# A helical minibinder against an oxidoreductase

The starting design is an 87-residue, four-helix minibinder, and its target is an oxidoreductase.

Target sequence: MHKDDICCHVDSEDLRRFIGQSLTACGADEDSSAAVVRALVTASLMGVDSHGLRLLPHYVKELEGGRVRGAPRLQIEQRLAATAVLDAGHGFGHLAGYRAVEHAVGMAREVGVGCVAVGNSSHFGAAGCYALAAAEQGMLGMALCNSDPFVLLHGSRRAFHGTNPIAFAAPVEGQKPYLLDMATSSVPWNRVQQYSAIGRSLPPDIAAADDGSTTTDAGEVAALLPLGGAGFGFKGAGLAGMVEILSSTLANMVHGFHLLPMGGEDMSTPRGVGHFFLVMNPEAFCDRAIFQQRMAAYLKDLRAMTGVGEQPVLAPGDREWLCHQQRSREGIPLDRAQRDAYCELSQHLQIPALTEQHRAG

Starting design: SALYQDLKDFLELYFGELNLSEENQQRYEDFLAKMEEFIDAALGTDDLDERIRLMNEFIDEMEAFFGHFGLYSLQDYIFDQFHEFLI

Predicted structure:
């Protein structure tokens, strides 16, 4: 495929309109559409493009095929004061995620913490979206999810866990939150594909061939190593297992080894993805003002650490917030394939096309 | 190019607010010039093999620059943008 610079930029408000109209046209209810819009546009503004606007065509296929229900019956069962279980009714994971966090925030306001395990769910985009939602309400937030297998155990020959992300966010007065969103794998799978596309050797200790041996040849890669690599991968594999237990086992879902893949040709069978959300109220531990002062001092000292080039270092979330600032002002860039896919959706669903902004170049 | 301008504006949000030494300011300006040269050369050819060759040459410069500062999350973002819009 021939690439030819940024094709156009689109305004984030127009993108919100387009995604919402697309999902509604496919039979998604208002709450489902709004949740997907929120998550996809947030990810695209943060420059997390793997979980942003490029996912909409796939979600339309899942919805039209019946894998994802557009008007699910979400049911929350309160178990104890700080714990609940949410049945997502095979709806969009974005809806389940925001509803779970909203419920957990309510529990955290009442008793200091709230946990929600989610089952019968679907892909929920970037885990950071839900940690962020908690932080935007002044809470600490964690979001976890399993996925289909891409990552070895430490010393195994076959992939067992997915990338099994951990997201965490903390509020910062007058600033964007501290925001961690990480896979428990060595790298994202897409990085292997990128190195393969340009014939470049991978860094050591990130990937394995089909016999489980480590490789730097991107063309030989059959699986990722866990975080920690060949020598210390038991740490990342252990974290991935923690994510698996909290996301699937607690929610009575099959674990990721048995999970139907997100991709492939079957868009009719629900996947049964699990999620886990934890929300903590800082006021349950100390005065709000003291928490705010300590967070500010921590980040000030963190960013003041002298980097190798004697410049401030970045805290988790800082790169995302720089991108968010730029893209909120200048629009979200699309390549030609993405623009064409959105034009095709516009025609297929009979909704107004995106308004394209063009820059000299 | 639109890509170069987008990436330059992105980097300016971080680097434009810093009080860099003369040496580090020059490193940054040199990097921007090399990035512009790479992007212009890549967009000036339809030959994917030539774009790959150019990109592999520039990756060495990119790793040296961001490695000097320890700014690997910015490097990762820039690398992703090259793949999105040039490869």
């Amino acid at each position: 495929m021939h690439k030819d610079d940024i094709c156009c930029h689109v305004d984030s408000e127009d993108l919100r309109r387009f995604i919402g109209q697309s999902l509604t046209a496919c039979g998604a209810d208002e709450d489902s559409s709004a949740a997907v819009v929120r998550a996809l546009v947030t990810a695209s503004l943060m420059g997390v493009d793997s979980h942003g606007l490029r996912l909409l065509p796939h979600y339309v296929k899942e919805l039209e095929g019946g894998r994802v229900r557009g008007a699910p019956r979400l049911q929350i069962e309160q178990r104890l004061a700080a714990t609940a279980v949410l049945d997502a009714g095979h709806g969009f994971g974005h809806l389940a995620g925001y509803r779970a966090v909203e419920h957990a925030v309510g529990m955290a306001r009442e008793v200091g913490v709230g946990c929600v395990a989610v089952g019968n769910s679907s892909h929920f985009g970037a885990a950071g979206c839900y940690a962020l939602a908690a932080a935007e309400q002044g809470m600490l937030g964690m979001a976890l999810c399993n996925s289909d297998p891409f990552v070895l155990l430490h010393g195994s020959r076959r992939a067992f866990h997915g990338t099994n992300p951990i997201a965490f966010a903390a509020p910062v007065e007058g600033q964007k939150p501290y925001l961690l969103d990480m896979a428990t794998s060595s790298v994202p799978w897409n990085r292997v594909q990128q190195y393969s596309a340009i014939g470049r050797s991978l860094p050591p200790d990130i990937a394995a061939a089909d016999d489980g041996s480590t490789t730097t040849d991107a063309g030989e890669v059959a699986a990722l190593l866990p975080l920690g690599g060949a020598g210390f991968g038991f740490k990342g594999a252990g974290l991935a297992g923690m994510v698996e237990i909290l996301s699937s086992t607690l929610a009575n879902m099959v674990h990721g080894f048995h999970l139907l893949p997100m991709g492939g040709e079957d868009m009719s069978t629900p996947r049964g993805v699990g999620h886990f959300f934890l929300v903590m109220n800082p006021e349950a531990f100390c005065d709000r003002a003291i928490f705010q002062q300590r967070m500010a001092a921590y980040l000030k000292d963190l960013r003041a650490m002298t980097g190798v080039g004697e410049q401030p270092v970045l805290a988790p979330g800082d790169r995302e917030w720089l991108c968010h600032q730029q893209r909120s002002r200048e629009g979200i860039p699309l390549d030609r394939a993405q623009r064409d896919a959105y034009c095709e959706l516009s025609q297929h669903l009979q909704i107004p096309a995106l308004t394209e902004q063009h820059r000299a170049g | 190019s639109a890509l170069y301008q987008d990436l330059k504006d992105f980097l300016e949000l971080y680097f434009g607010e810093l009080n860099l030494s003369e040496e580090n300011q020059q490193r940054y300006e040199d990097f921007l010039a090399k990035m512009e040269e790479f992007i212009d050369a890549a967009l000036g050819t339809d030959d994917l093999d030539e774009r790959i060759r150019l990109m592999n040459e520039f990756i060495d410069e990119m790793e040296a620059f961001f490695g000097h500062f320890g700014l690997y999350s910015l490097q990762d973002y820039i690398f992703d943008q090259f793949h999105e819009f040039l490869i």

The binder's first helix lies against the target's N-terminal loop and the helix bearing Leu322 and Gln326. Its third helix reaches target Ile198 and Arg200, while its fourth spans target Arg191, Arg319 and Asp335. All structures and binding changes here are computed, not measured. Each trial alters the working design, the best version so far.

## Trial 1

The swap p.Tyr14Val replaces a first-helix ring that hydrogen-bonds to the backbone of target Pro312 and rests against Leu314 and Leu322. With it, the predicted association deteriorates sharply, and the starting design stays. No reliable bound pose emerges, probably because valine has neither the reach nor the hydroxyl of tyrosine.

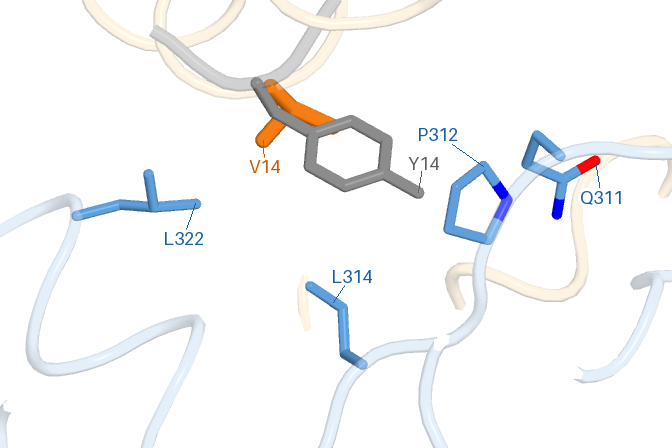
The p.Tyr14Val variant is overlaid on the earlier pose, with the old side chain gray, the new one orange, and target Gln311, Pro312, Leu314 and Leu322 blue. Here and below, any dashes link polar atoms that lie close in one sampled model; a bond that most other predictions lack is treated as absent in the text.

## Trial 2

In p.Leu3Val + p.Ile52Val + p.Asp60Glu + p.Ile87Met, the original leucine touches target Asp5 and Ile6, both isoleucines meet Ile198, and the aspartate pairs with Arg200. Against the working design, the set greatly lowers predicted affinity and is dropped. The binder's placement becomes uncertain. Even conservative swaps may together spoil a fit, though none can be singled out.

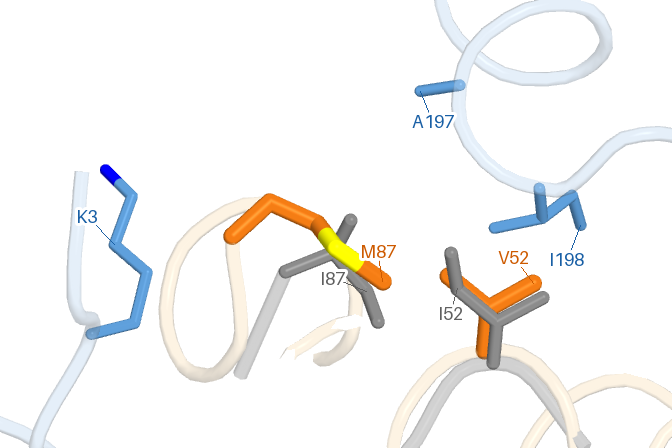
The swaps p.Ile87Met and p.Ile52Val are overlaid on the earlier pose near target Lys3, Ala197 and Ile198.

## Trial 3

The set p.Gln5Asp + p.Asp9Lys + p.Asp60Gln + p.Gln81His changes two glutamines with only glancing contacts, an aspartate near the like-charged target Glu330, and the partner of target Arg200. Should the binder carry it, affinity is expected to fall steeply, so it is discarded. No dependable pose is found. Losing the Arg200 salt bridge could contribute, but that swap is not isolated.

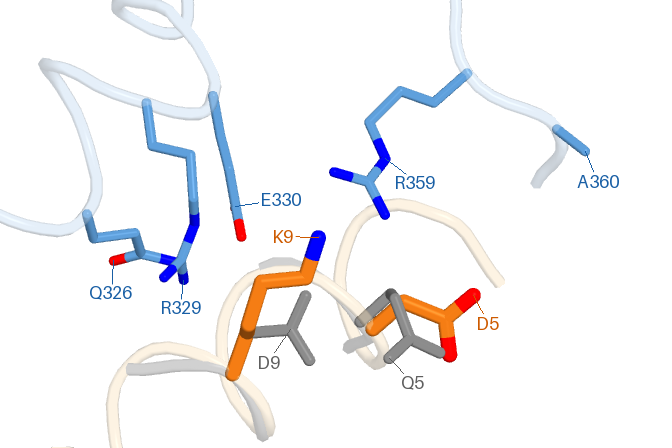
The swaps p.Asp9Lys and p.Gln5Asp are overlaid on the earlier pose near target Gln326, Glu330 and Arg359.

## Trial 4

The swap p.Glu84Gln neutralizes a fourth-helix residue that pairs with target Arg54, hydrogen-bonds to Lys3 and Gln338, and lies near the acidic Asp335. For binding, it makes the binder computationally superior to the working design, and it is adopted. Glutamine keeps the hydrogen bonds and settles against target Asp335. Relief from repulsion apparently outweighs the lost salt bridge.

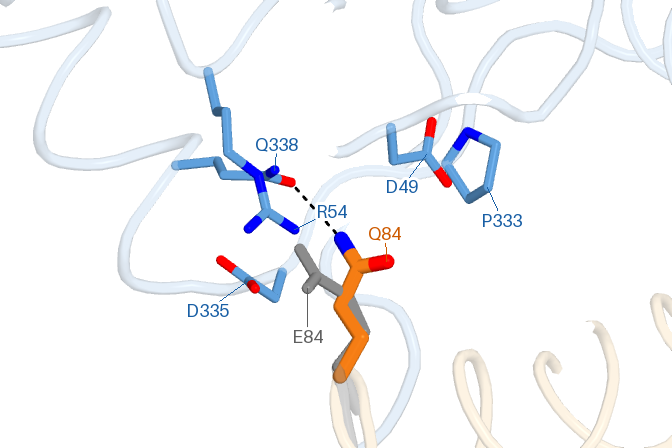
The swap p.Glu84Gln is shown with target Arg54, Asp335 and Gln338.

## Trial 5

Next is p.Asp6Glu + p.Leu13Phe + p.Asp80Tyr + p.Gln84Phe. In that order, the old residues pair with target Arg359, touch Leu322 and Gln326, bridge to Arg191, and hydrogen-bond to Lys3 and Gln338. With these swaps, modelled association weakens greatly, and the set is rejected.

Both salt bridges and the glutamine's hydrogen bonds vanish, and binder Phe85 loses target Asp5. The new rings find other neighbors, including target Arg329 and Asp49, but evidently fail to compensate.

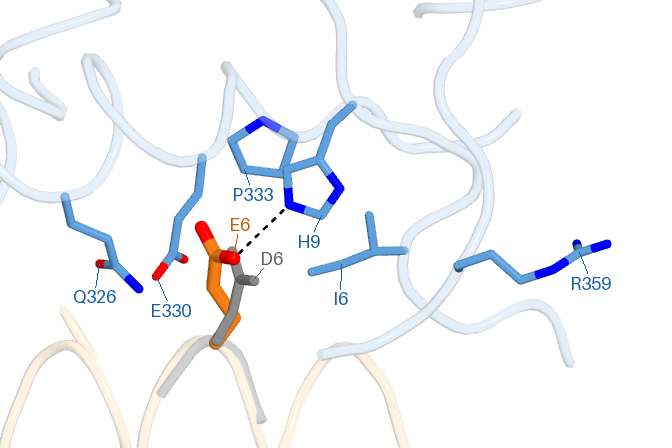
The swap p.Asp6Glu is shown with target Ile6, His9, Glu330 and Arg359.

## Trial 6

The swap p.Asp6Tyr removes a first-helix acid that touches target Ile6, bonds to His9, Gln326 and Arg359, and sits near Glu330. Relative to the working design, it raises predicted affinity and is kept. Tyrosine gives up target His9 and Arg359 but nestles against Ile6, Gln326 and Pro333 and hydrogen-bonds to Arg327. The gain likely reflects broader packing and less repulsion from Glu330.

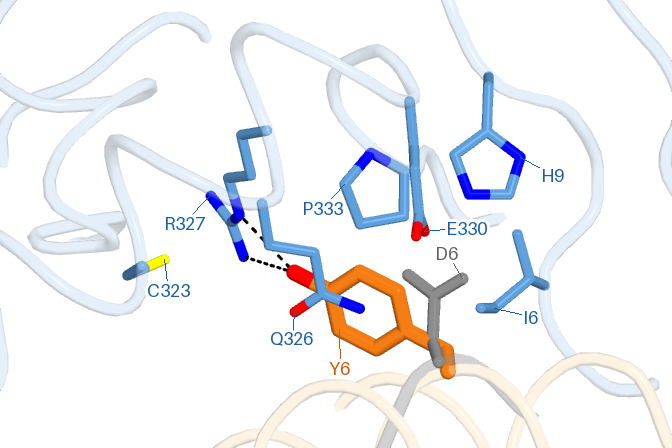
The swap p.Asp6Tyr is shown with target Ile6, Gln326, Arg327, Glu330 and Pro333.

## Trial 7

The swap p.Gln5Asn shortens a first-helix residue with no lasting target contact. Should the binder carry it, affinity is predicted to hold steady, and glutamine stays. Asparagine only grazes target Gly361, suggesting a peripheral position.

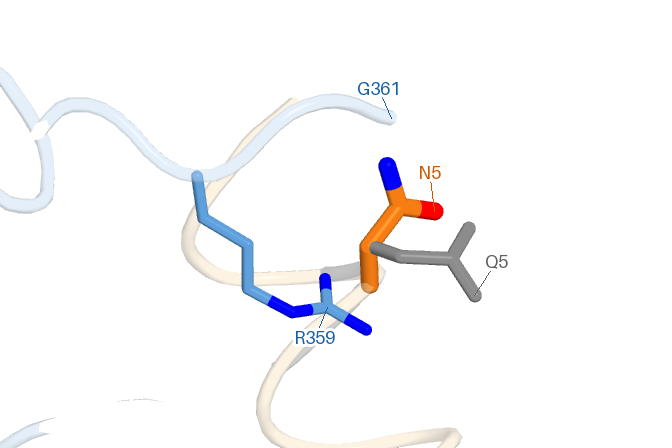
The swap p.Gln5Asn is shown with target Arg359 and Gly361.

## Trial 8

The swap p.Phe69Val trims a third-helix ring lying against target Gly309 and Gln311. In modelled binding, the variant is on par with the working design and is not adopted. Valine loses target Gly309 but retains the packing and backbone hydrogen bond with Gln311, which presumably need no ring.

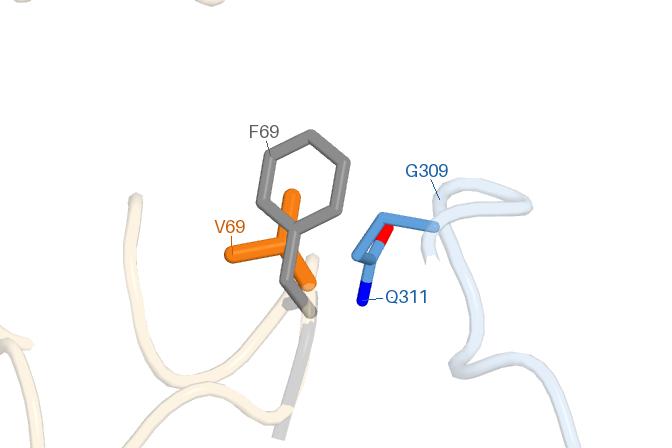
The swap p.Phe69Val is shown with target Gly309 and Gln311.

## Trial 9

In p.Asp9Leu + p.Phe10Asp + p.His83Leu + p.Ile87Thr, the old aspartate neighbors target Glu330, the phenylalanine covers Arg319, Leu322 and Cys323, the histidine meets Gln194 and Ala197, and the isoleucine touches Ile198. With this set, predicted association deteriorates badly, and the working design stands. No credible pose results. Putting a charge in place of binder Phe10 is a plausible cause, untested alone.

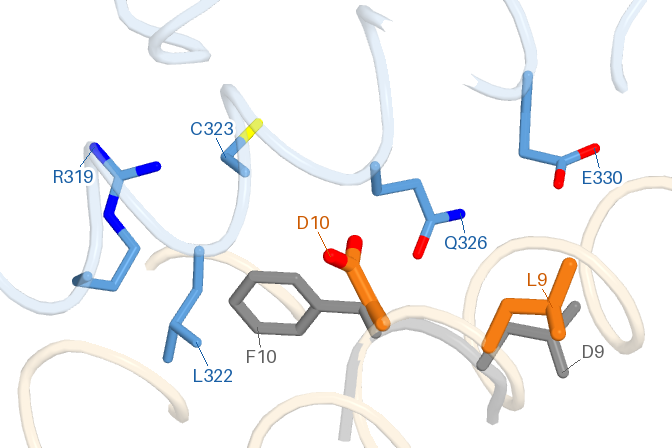
The swaps p.Phe10Asp and p.Asp9Leu are shown with target Arg319, Leu322, Cys323 and Glu330.

## Trial 10

The swap p.Asn24Leu replaces a second-helix amide that hydrogen-bonds to the backbone of target Gly309. It keeps computed affinity near baseline and is not carried forward. Leucine makes no persistent contact, so the bond seems dispensable.

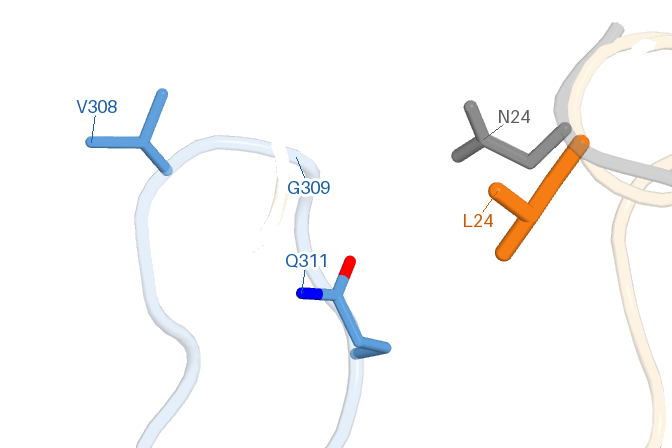
The swap p.Asn24Leu is shown with target Val308, Gly309 and Gln311.

## Trial 11

The swap p.Phe79Leu shrinks a fourth-helix residue touching target Arg191, Gln194, Tyr195 and Ile198. Should the binder carry it, expected affinity changes little, and phenylalanine stays. Leucine merely brushes target Arg191 and Gln194. Binder His83 now reaches Ile198, perhaps compensating, though the contacts do not fully explain the tolerance.

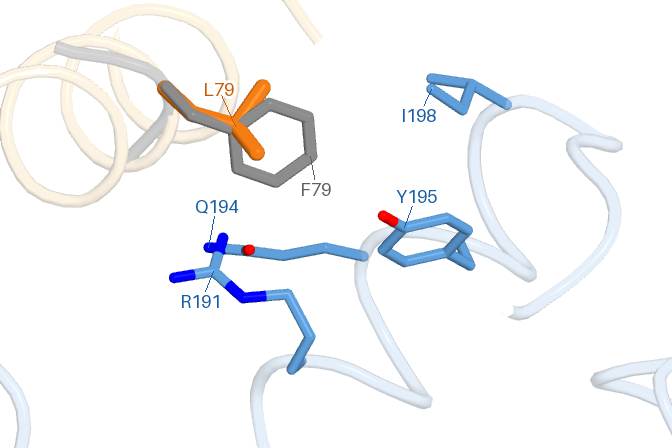
The swap p.Phe79Leu is shown with target Arg191, Gln194, Tyr195 and Ile198.

## Trial 12

In p.Asn24Asp + p.Leu48Arg + p.Leu74Phe + p.His83Phe, the old asparagine bonds to target Gly309, and binder Leu48 has no regular partner. In the fourth helix, Leu74 meets target Leu314 and Arg319, and His83 meets Gln194 and Ala197. In predicted binding, the variant is superior to the working design, and all four swaps are retained.

Binder Phe74 additionally reaches target Leu322, and Phe83 reaches Ile198, while the new aspartate and arginine only skim the surface. Fuller nonpolar coverage may explain the gain, but credit belongs to the set.

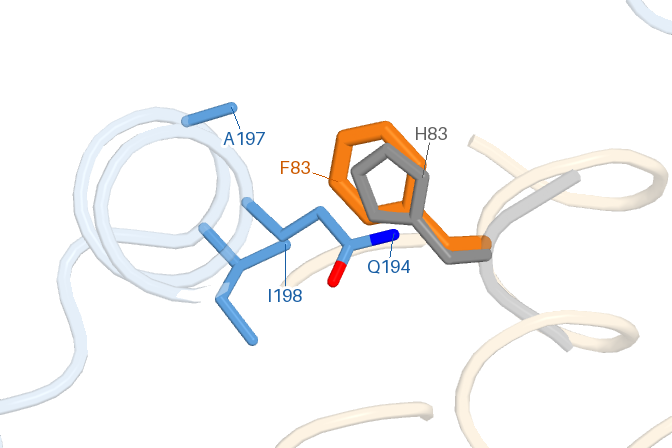
The swap p.His83Phe is shown with target Gln194, Ala197 and Ile198.

## Trial 13

The swap p.Leu3Ile reshapes a first-helix residue that touches target Ile6 and forms a backbone hydrogen bond with Asp5. With it, modelled association seems to hold, and leucine stays. Isoleucine preserves both interactions and also leans on target Asp5, suggesting that either isomer fits.

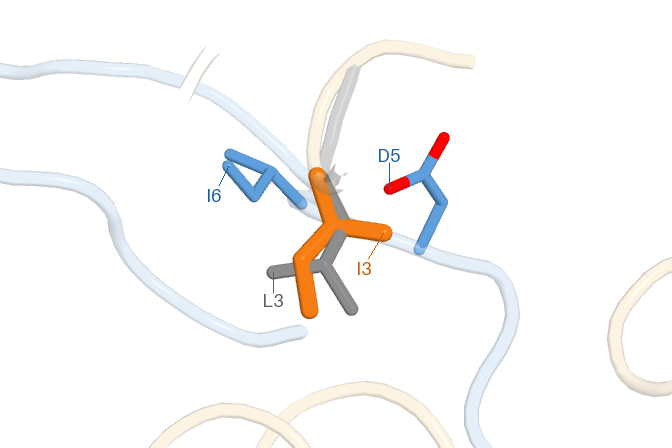
The swap p.Leu3Ile is shown with target Asp5 and Ile6.

## Trial 14

In p.Leu3Gln + p.Leu43Val + p.Asp76Leu + p.Tyr77Trp, both original leucines contact target Asp5, the aspartate pairs with Arg191, and the tyrosine hydrogen-bonds to Arg327 while touching Gly47, Arg319 and Cys323. Against the working design, the set lowers predicted affinity drastically and is abandoned.

Tryptophan keeps the packing but trades target Arg327 for the Gly47 backbone. The aspartate's salt bridge disappears, as do the backbone bonds from binder positions 2 and 3 to target Asp5. Any of these losses may contribute.

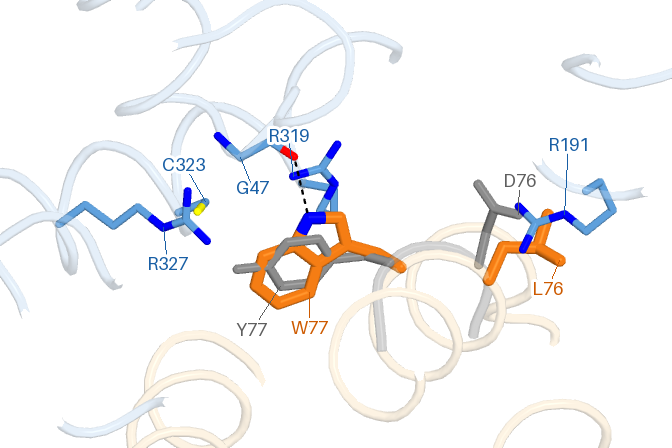
The swaps p.Tyr77Trp and p.Asp76Leu are shown with target Gly47, Arg191, Arg319, Cys323 and Arg327.

## Trial 15

The swap p.Asp80Ser removes a fourth-helix acid that pairs with target Arg191 and hydrogen-bonds to Gln194. Should the binder carry it, computed affinity holds about level, and aspartate stays. Serine hydrogen-bonds to target Arg191, which may suffice while binder Asp76 supplies the opposite charge.

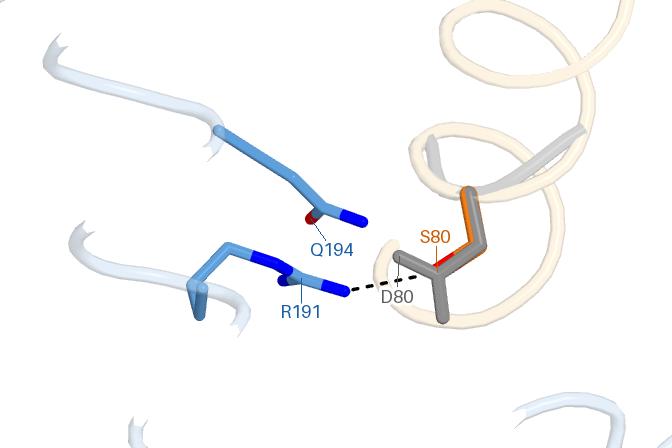
The swap p.Asp80Ser is shown with target Arg191 and Gln194.

## The final design

The best design comes from trial 12 and carries p.Asp6Tyr + p.Asn24Asp + p.Leu48Arg + p.Leu74Phe + p.His83Phe + p.Glu84Gln. It is predicted to bind far better than the start, with a confidently modelled interface.

Final sequence: SALYQYLKDFLELYFGELNLSEEDQQRYEDFLAKMEEFIDAALGTDDRDERIRLMNEFIDEMEAFFGHFGLYSFQDYIFDQFFQFLI

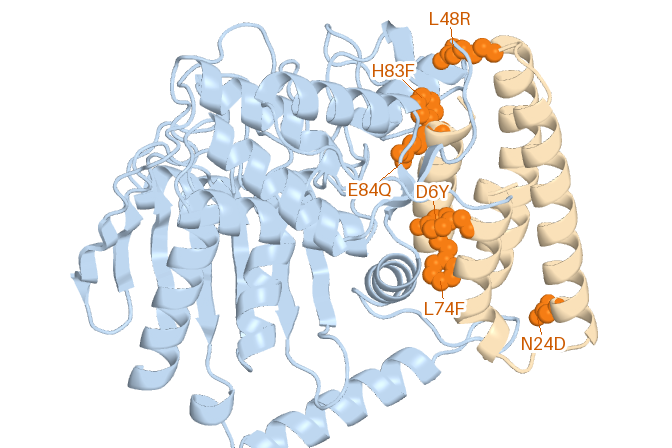
The final complex shows the target in pale blue, the binder in pale orange, and side chains that differ from the start as orange spheres.

## What the target wants

The predictions most clearly favor tyrosine at binder position 14, reaching the target's Pro312 backbone, and neutral residues beside target acids: Tyr6 near Glu330 and Gln84 near Asp335.

With less direct evidence, they favor binder rings at 10, 74 and 77 over the target's Leu314 to Cys323 surface, at 83 against Ile198, and at 85 against Ile6 and Pro333. Aspartates at binder positions 60 and 76 complement target Arg200 and Arg191, although neither is tested alone. Binder positions 3, 5, 24, 69, 79 and 80 each tolerate the single swap tried.

The predictions argue against shrinking binder Tyr14, placing acids at 6 or 84, and disturbing several established contacts at once. A salt bridge may not be worth keeping when the same side chain also faces a like charge.